Client: My target is a component of a toxin-antitoxin plasmid stabilization module from Micromonosporaceae. The site spans helices, strands and loops, mixing hydrophobic and charged residues.

Target sequence: MGKRVARDEFLSLPEAGQAALHDLFTRYENGRERAGEVEPVKDTDLWEFRVQVGTNPFRAYFFKDGPKYVIVVVCTYKNQRKMSKTDKSTARRRMASWRAQGVD

Starting minibinder: MSERERERERERERERERNSPAGIRRSLRALRRYLRLIDLFLRAVVGLDLSHSELLRSWESYASANGVSSGFFLLILYEKWRELKRAAR

Predicted complex (target, then binder):
Amino acid sequence: MGKRVARDEFLSLPEAGQAALHDLFTRYENGRERAGEVEPVKDTDLWEFRVQVGTNPFRAYFFKDGPKYVIVVVCTYKNQRKMSKTDKSTARRRMASWRAQGVD
Amino acid sequence: MSERERERERERERERERNSPAGIRRSLRALRRYLRLIDLFLRAVVGLDLSHSELLRSWESYASANGVSSGFFLLILYEKWRELKRAAR
């Protein structure tokens, strides 16, 4: 039984959602994101990439590791306004795992 | 015609272009190239005993040399690297 990881979440999105999120990341790196596309998640270290393709909302949750790195920890394809409690727990676990690896 | 109306029309035009069939195909090509570069990089380094820091610095150099962002898929890159290291034993 395999553990679901961030890669599996991203690749399981419809390709249009995958492409839209990648395009947003590119805009974000160049300081060209639009209003409402990148928002902090209240009371967390997390941020949210938000895109819409037709009626389909796609979200990628990330944290910043220093000034250069954007670490996407959860991808979701759900019509929900707020990040779910389960997704927050998953994101925090993955963030802690990433930070633990950087100590070497 | 007001400047506000002109700005709204430009934004609608840019959105239509991004969502056109041609725009979607361009976005998918860029994404597929990015994912392919991650795979090629990891296969090139799987036989090396790289620390976490060495892996990230090496990826950053590789990504820069190939004109792609180093930052977007770092956790995904790391997850795949661990998988490939395990399979290589």
């Amino acid at each position: 039984m395999g553990k679901r990881v961030a890669r599996d979440e991203f690749l399981s999105l419809p390709e249009a959602g995958q492409a839209a999120l990648h395009d947003l990341f590119t805009r974000y790196e160049n300081g060209r994101e639009r209003a409402g596309e990148v928002e902090p998640v209240k009371d967390t270290d997390l941020w949210e990439f938000r895109v819409q393709v037709g009626t389909n909302p796609f979200r990628a949750y990330f944290f910043k590791d220093g000034p250069k790195y954007v670490i996407v920890v959860v991808c979701t394809y759900k019509n929900q306004r707020k990040m779910s409690k389960t997704d927050k727990s998953t994101a925090r676990r993955r963030m802690a795992s990433w930070r633990a690896q950087g100590v070497d | 015609m007001s400047e506000r109306e002109r700005e709204r029309e430009r934004e609608r035009e840019r959105e239509r272009e991004r969502n056109s069939p041609a725009g979607i195909r361009r976005s998918l090509r860029a994404l597929r190239r990015y994912l392919r570069l991650i795979d090629l990089f990891l296969r090139a380094v799987v036989g090396l005993d790289l620390s976490h820091s060495e892996l990230l610095r090496s990826w950053e150099s590789y990504a820069s040399a190939n004109g792609v962002s180093s930052g977007f898929f770092l956790l995904i890159l790391y997850e795949k690297w661990r998988e490939l290291k395990r399979a290589a034993r």

How should I judge each candidate?

Consultant: Compare it with the baseline, the best design so far, on which it is built. All structures and outcomes here come from computation, with nothing measured experimentally. Substitutions are always in the binder, and the residues they touch belong to the target.

Client: Take L31F/S69E/I76K. L31 rests against target F10, Q18 and H22, S69 hydrogen-bonds to target E29, and I76 contacts target A6, R7 and F10.

Consultant: Predicted binding is greatly reduced. No reliable placement of the binder emerges, so the new contacts are unknown. Lysine may suit isoleucine's partly hydrophobic surroundings poorly, but any of the three could be responsible.

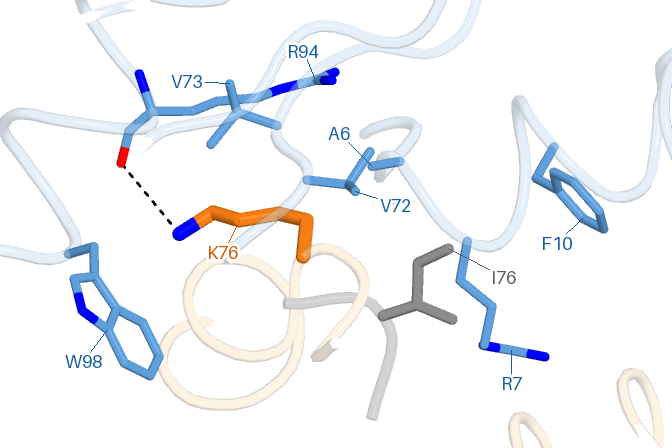
I76K, with the old side chain gray, the new one orange, and target residues including A6, R7 and F10 blue. Only one of the repeated predictions is pictured each time, with dashes for its possible hydrogen bonds; the description keeps to bonds found in a majority of the models.

Client: What about R18E? In the first helix, R18 sits near target R27 and R34.

Consultant: The modelled interaction gets stronger, making this the baseline. Glutamate forms a salt bridge with R34, which binder E11 gives up. Turning repulsion into attraction probably explains the gain.

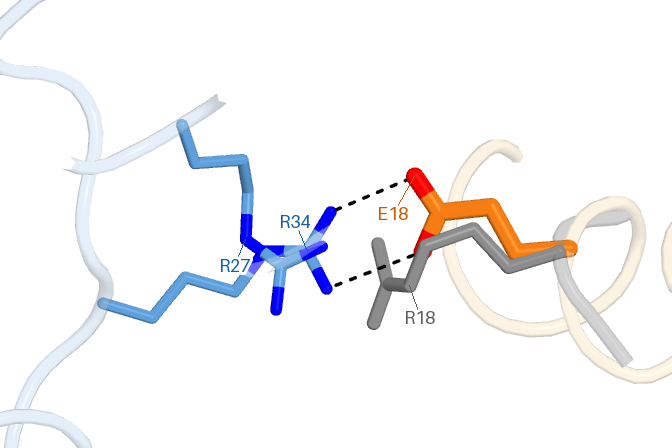
R18E beside target R27 and R34.

Client: Y78T replaces a fourth-helix tyrosine that lies against target W98 and Q101, hydrogen-bonding to the latter.

Consultant: Predicted binding is essentially unchanged, so tyrosine stays. Threonine hardly reaches either partner, but binder R82 picks up a hydrogen bond to Q101, perhaps compensating.

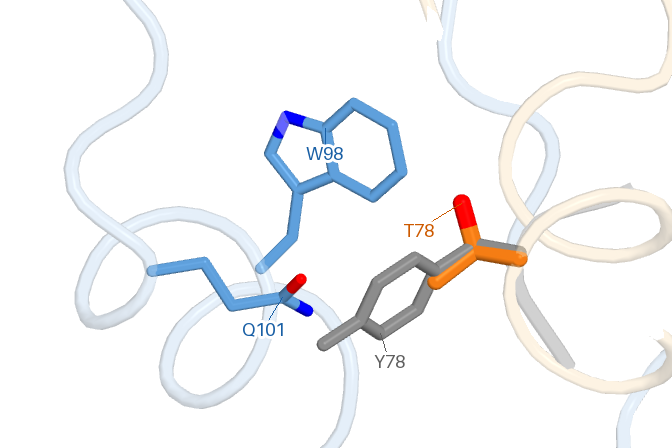
Y78T with target W98 and Q101.

Client: And H52Q, in the third helix? The histidine touches target W98, Q101 and G102.

Consultant: It roughly matches the baseline in silico and is not kept. Glutamine retains Q101 and hydrogen-bonds to the G102 backbone, apparently an even trade for the W98 contact.

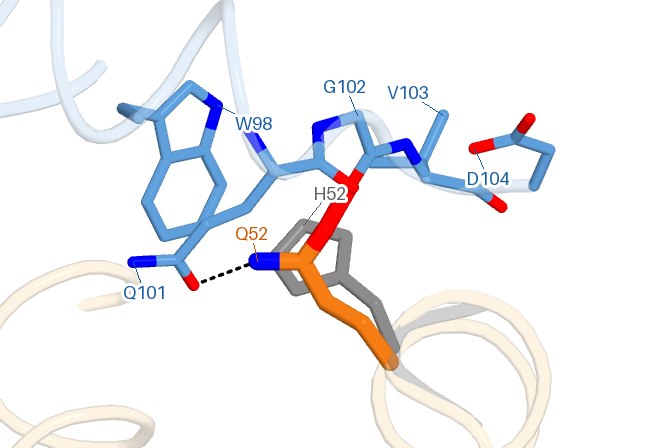
H52Q near target W98, Q101 and G102.

Client: In the second helix, Y34 leans on target H22. What does Y34I do?

Consultant: Predicted binding is improved, and I34 carries forward. Isoleucine only grazes H22, so that contact does not explain it. Removing the ring may let the binder settle differently: its E18 gains a salt bridge with target R27.

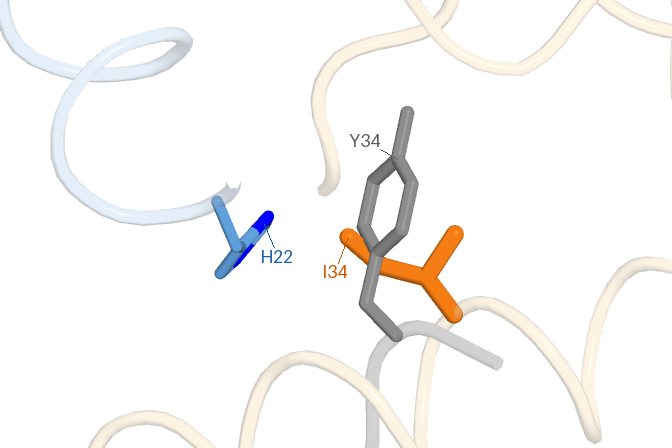
Y34I next to target H22.

Client: F73I alters a loop residue nestled against target F10 and F25.

Consultant: This candidate underperforms in silico and is dropped. Isoleucine makes no lasting target contact, suggesting that phenylalanine's reach and flat face are needed to meet those aromatics.

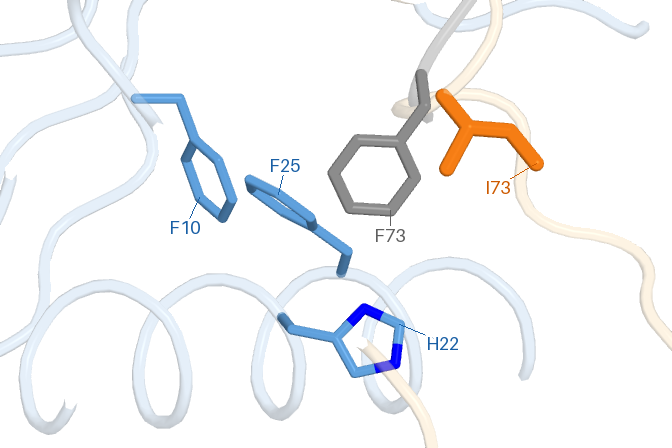
F73I with target F10, H22 and F25.

Client: How about L74F? This leucine, at the start of the fourth helix, contacts target Y69 and I71.

Consultant: The modelled interaction gets much weaker, so leucine remains. Phenylalanine keeps both partners and adds target W98, so the contacts leave the loss unexplained. The rigid ring may crowd the space.

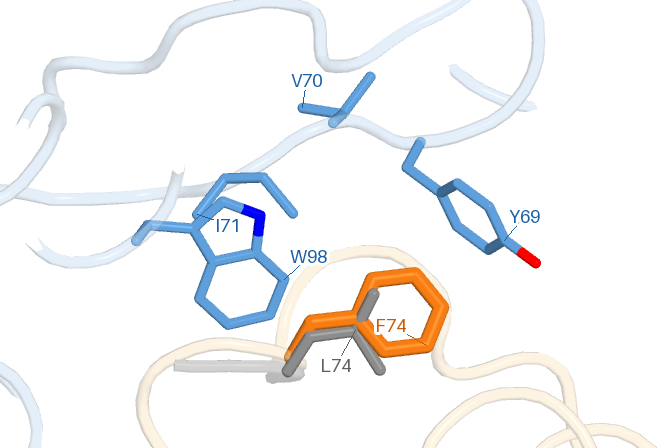
L74F among target Y69, I71 and W98.

Client: Consider S27I/F72V/L75E. S27 touches target A19 and hydrogen-bonds to D23; F72 meets target F25, Y28, E29, F49 and V70; L75 meets target A6, V73 and W98.

Consultant: Predicted binding is sharply reduced, and none is kept. I27 loses the hydrogen bond, the V72 side chain reaches only F25, and E75 scarcely touches the target. Shrinking one hydrophobic anchor and charging another are plausible costs, though their shares cannot be separated.

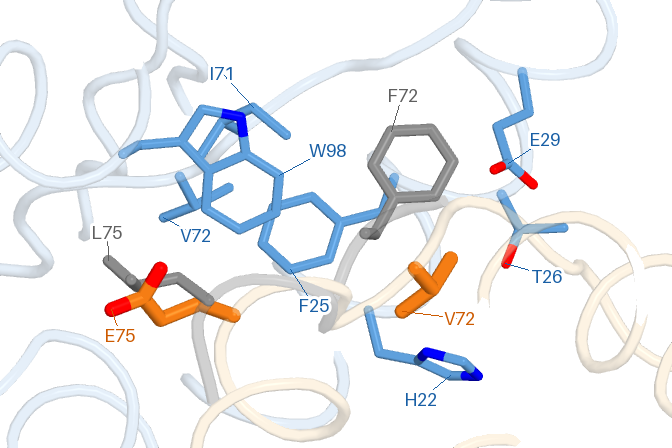
F72V/L75E with target residues including F25, E29 and W98.

Client: Y78R returns to the tyrosine beside target W98 and Q101.

Consultant: It outperforms in silico and becomes the baseline. Arginine holds both partners and adds a hydrogen bond to target S97. Its long stem probably preserves packing while its tip reaches a partner that threonine cannot.

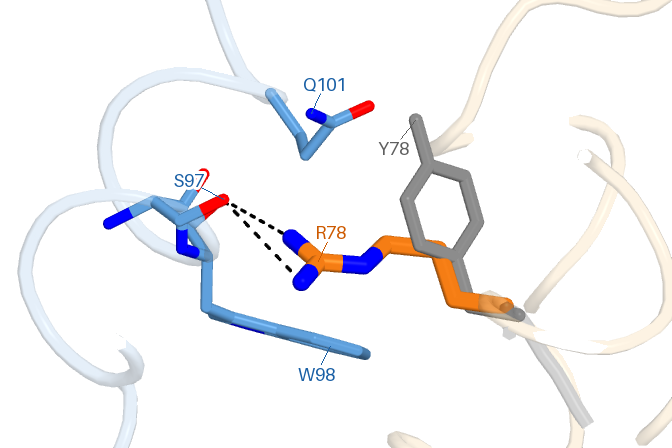
Y78R with target S97, W98 and Q101.

Client: What happens with H52R? The histidine now rests on target Q101.

Consultant: Predicted binding is greatly reduced, so histidine stays. Arginine forms a salt bridge with target D65, hydrogen-bonds to the W98 backbone and contacts W98 and G102. These favorable-looking contacts do not account for the result.

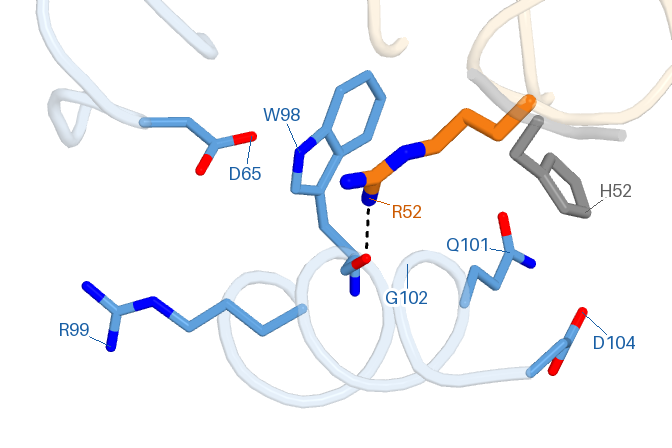
H52R near target D65, W98 and G102.

Client: And I34F, where the isoleucine sits by target H22?

Consultant: The modelled interaction gets far weaker, and isoleucine is retained. Phenylalanine still touches H22, while binder R14 comes near the like-charged target R34. Since tyrosine also trails isoleucine, an aromatic ring seems to fit poorly here.

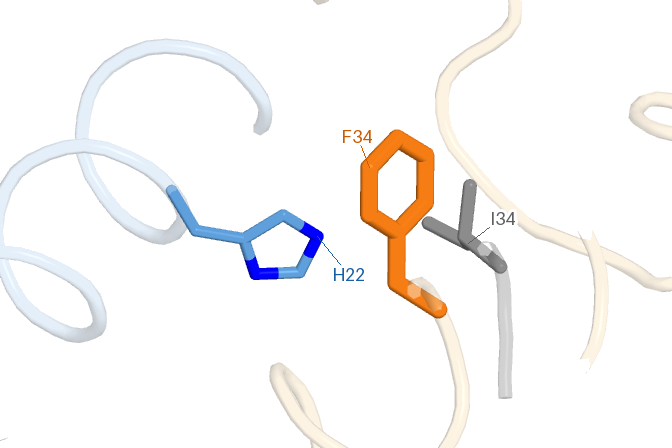
I34F beside target H22.

Client: I24W changes a second-helix residue that only brushes target A19.

Consultant: It underperforms badly in silico and is discarded. Tryptophan reaches target A16 and V53, so lost contact is not the explanation. Its bulk may be hard to accommodate.

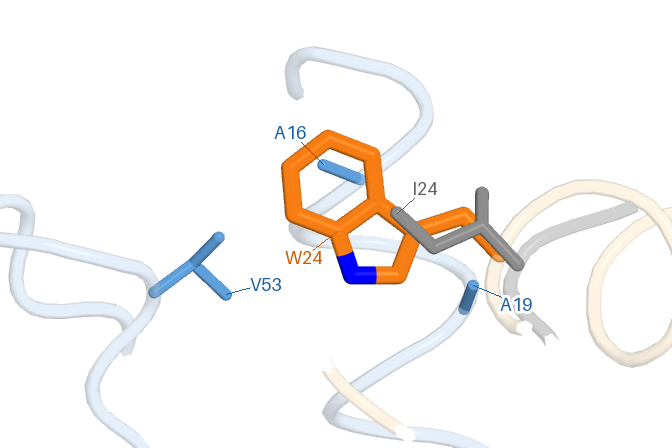
I24W with target A16, A19 and V53.

Client: What of E79W? This fourth-helix glutamate contacts target V5 and A6 and hydrogen-bonds to the backbone of A6 and R7.

Consultant: Predicted binding is much reduced, so glutamate stays. Tryptophan keeps only V5. The carboxylate probably caps exposed backbone NH groups at the start of a target helix, which tryptophan cannot do.

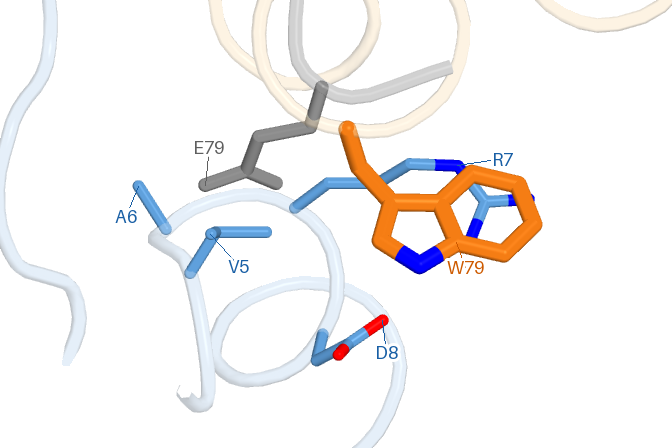
E79W near target V5, A6 and R7.

Client: Now H52F/F72Y/K80A. H52 touches target Q101, F72 lies among target F25, Y28, E29, F49 and V70, and K80 sits against target R7.

Consultant: The modelled interaction gets stronger, and all three enter the baseline. F52 contacts target W98, Q101 and V103, Y72 keeps phenylalanine's partners, and A80 touches target R4. Broader hydrophobic packing and relief of repulsion with R7 may both help, but no substitution is isolated.

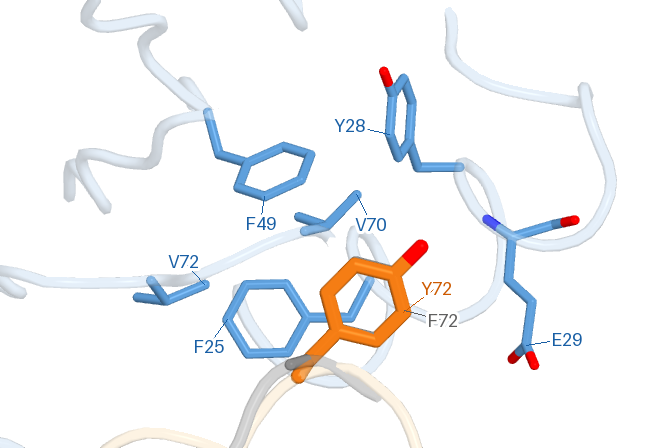
F72Y among target F25, Y28, E29, F49 and V70.

Client: How does L28R/E60R/R86S fare? L28 contacts target E15 and A19, E60 pairs with target K68 and hydrogen-bonds to Y69, and R86 skims target K3.

Consultant: It heavily underperforms in silico, leaving the baseline intact. R28 gains a salt bridge with target E15 but loses A19, R60 faces the positive K68, and S86 has no steady partner. The charge reversal at binder position 60 is a likely, unproven contributor.

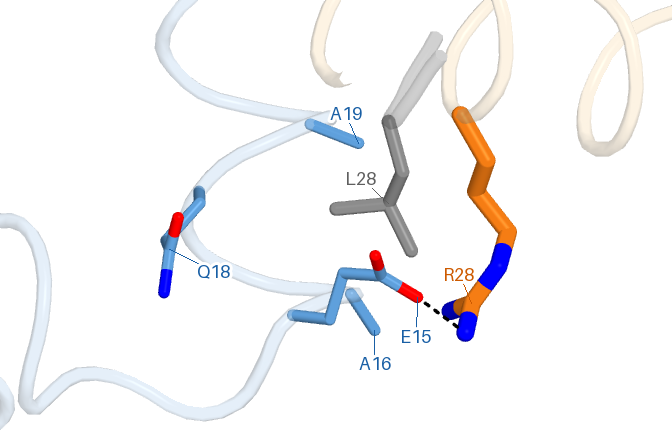
L28R with target E15, A16, Q18 and A19.

Client: And G71Y/E79V/R86T? G71 and R86 lightly touch target V70 and K3, respectively, while E79 hydrogen-bonds to the backbone of target V5, A6 and R7.

Consultant: Predicted binding is greatly reduced, and the set is rejected. The binder shifts, with Y71 against target E29 and V70, and neither V79 nor T86 holding a contact. Losing the backbone bonds could matter, as could replacing a flexible loop glycine.

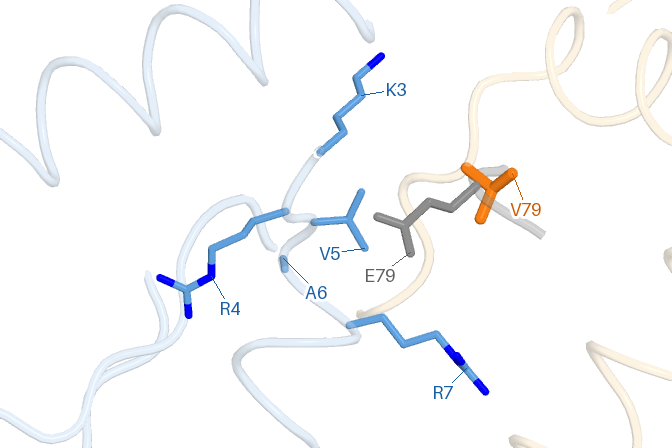
E79V beside target R4, V5, A6 and R7.

Client: Y72S replaces the loop tyrosine surrounded by target F25, Y28, E29, F49 and V70.

Consultant: The modelled interaction gets weaker, so tyrosine stays. Serine offers only a hydrogen bond from its backbone to E29, presumably leaving this largely aromatic pocket unfilled.

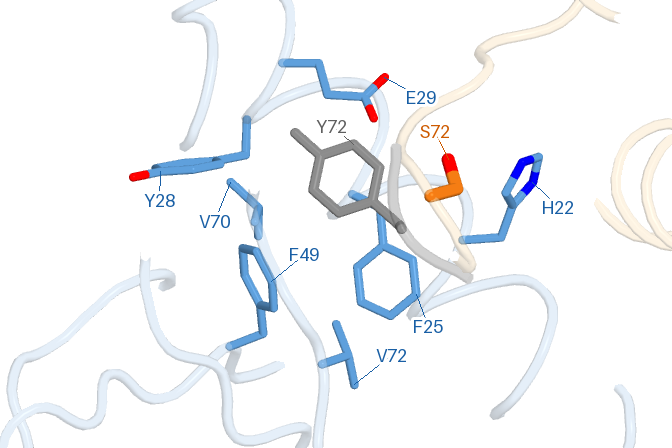
Y72S with target F25, Y28, E29, F49 and V70.

Client: What about A80E, where alanine touches target R4?

Consultant: Predicted binding is about unchanged, and alanine is kept. Glutamate forms salt bridges with target R4 and R7, but binder Y72, F73 and L75 each lose some packing, possibly cancelling the benefit.

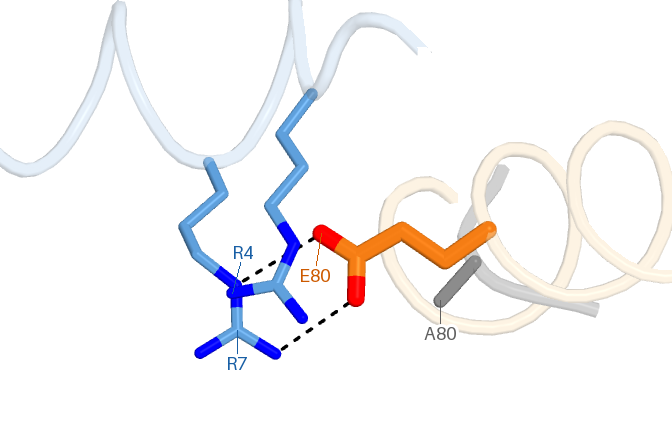
A80E near target R4 and R7.

Client: Which design comes out best overall?

Consultant: The one carrying R18E/Y34I/H52F/F72Y/Y78R/K80A. It far outperforms the starting design in silico, and its interface is predicted with confidence.

Final sequence: MSEREREREREREREREENSPAGIRRSLRALRRILRLIDLFLRAVVGLDLSFSELLRSWESYASANGVSSGYFLLILREAWRELKRAAR

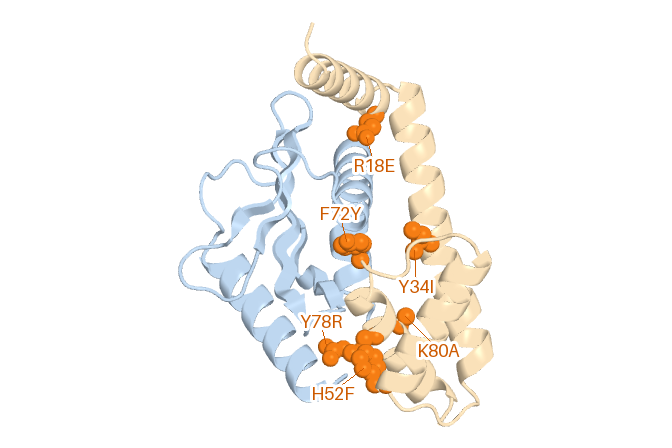
The final complex, with the target pale blue, the binder pale orange and side chains that differ from the start as orange spheres.

Client: So what does this target want from a binder?

Consultant: The predictions favor a hydrophobic center: aromatic rings at binder positions 72 and 73 against the target patch of F10, F25, Y28 and F49, with leucines at 74 and 75 against the target's strands. They also favor glutamates at binder 79 for the backbone of target V5 to R7, at 18 for target R27 and R34, and probably at 60 for target K68.

Near target W98, arginine suits binder position 78, and phenylalanine appears to suit 52, although its support comes only from a combined candidate. The same caution applies to removing lysine at 80, where alanine and glutamate fare alike. Binder position 34 prefers isoleucine to a ring.

The predictions argue against shrinking the loop aromatics, placing bulky rings at binder 24, 34, 74 or 79, putting arginine at 18 or 52 and, less certainly, charging 75 or 76. Extra contacts alone do not ensure stronger predicted binding, so preserve the central packing and backbone hydrogen bonds while matching the charges around them.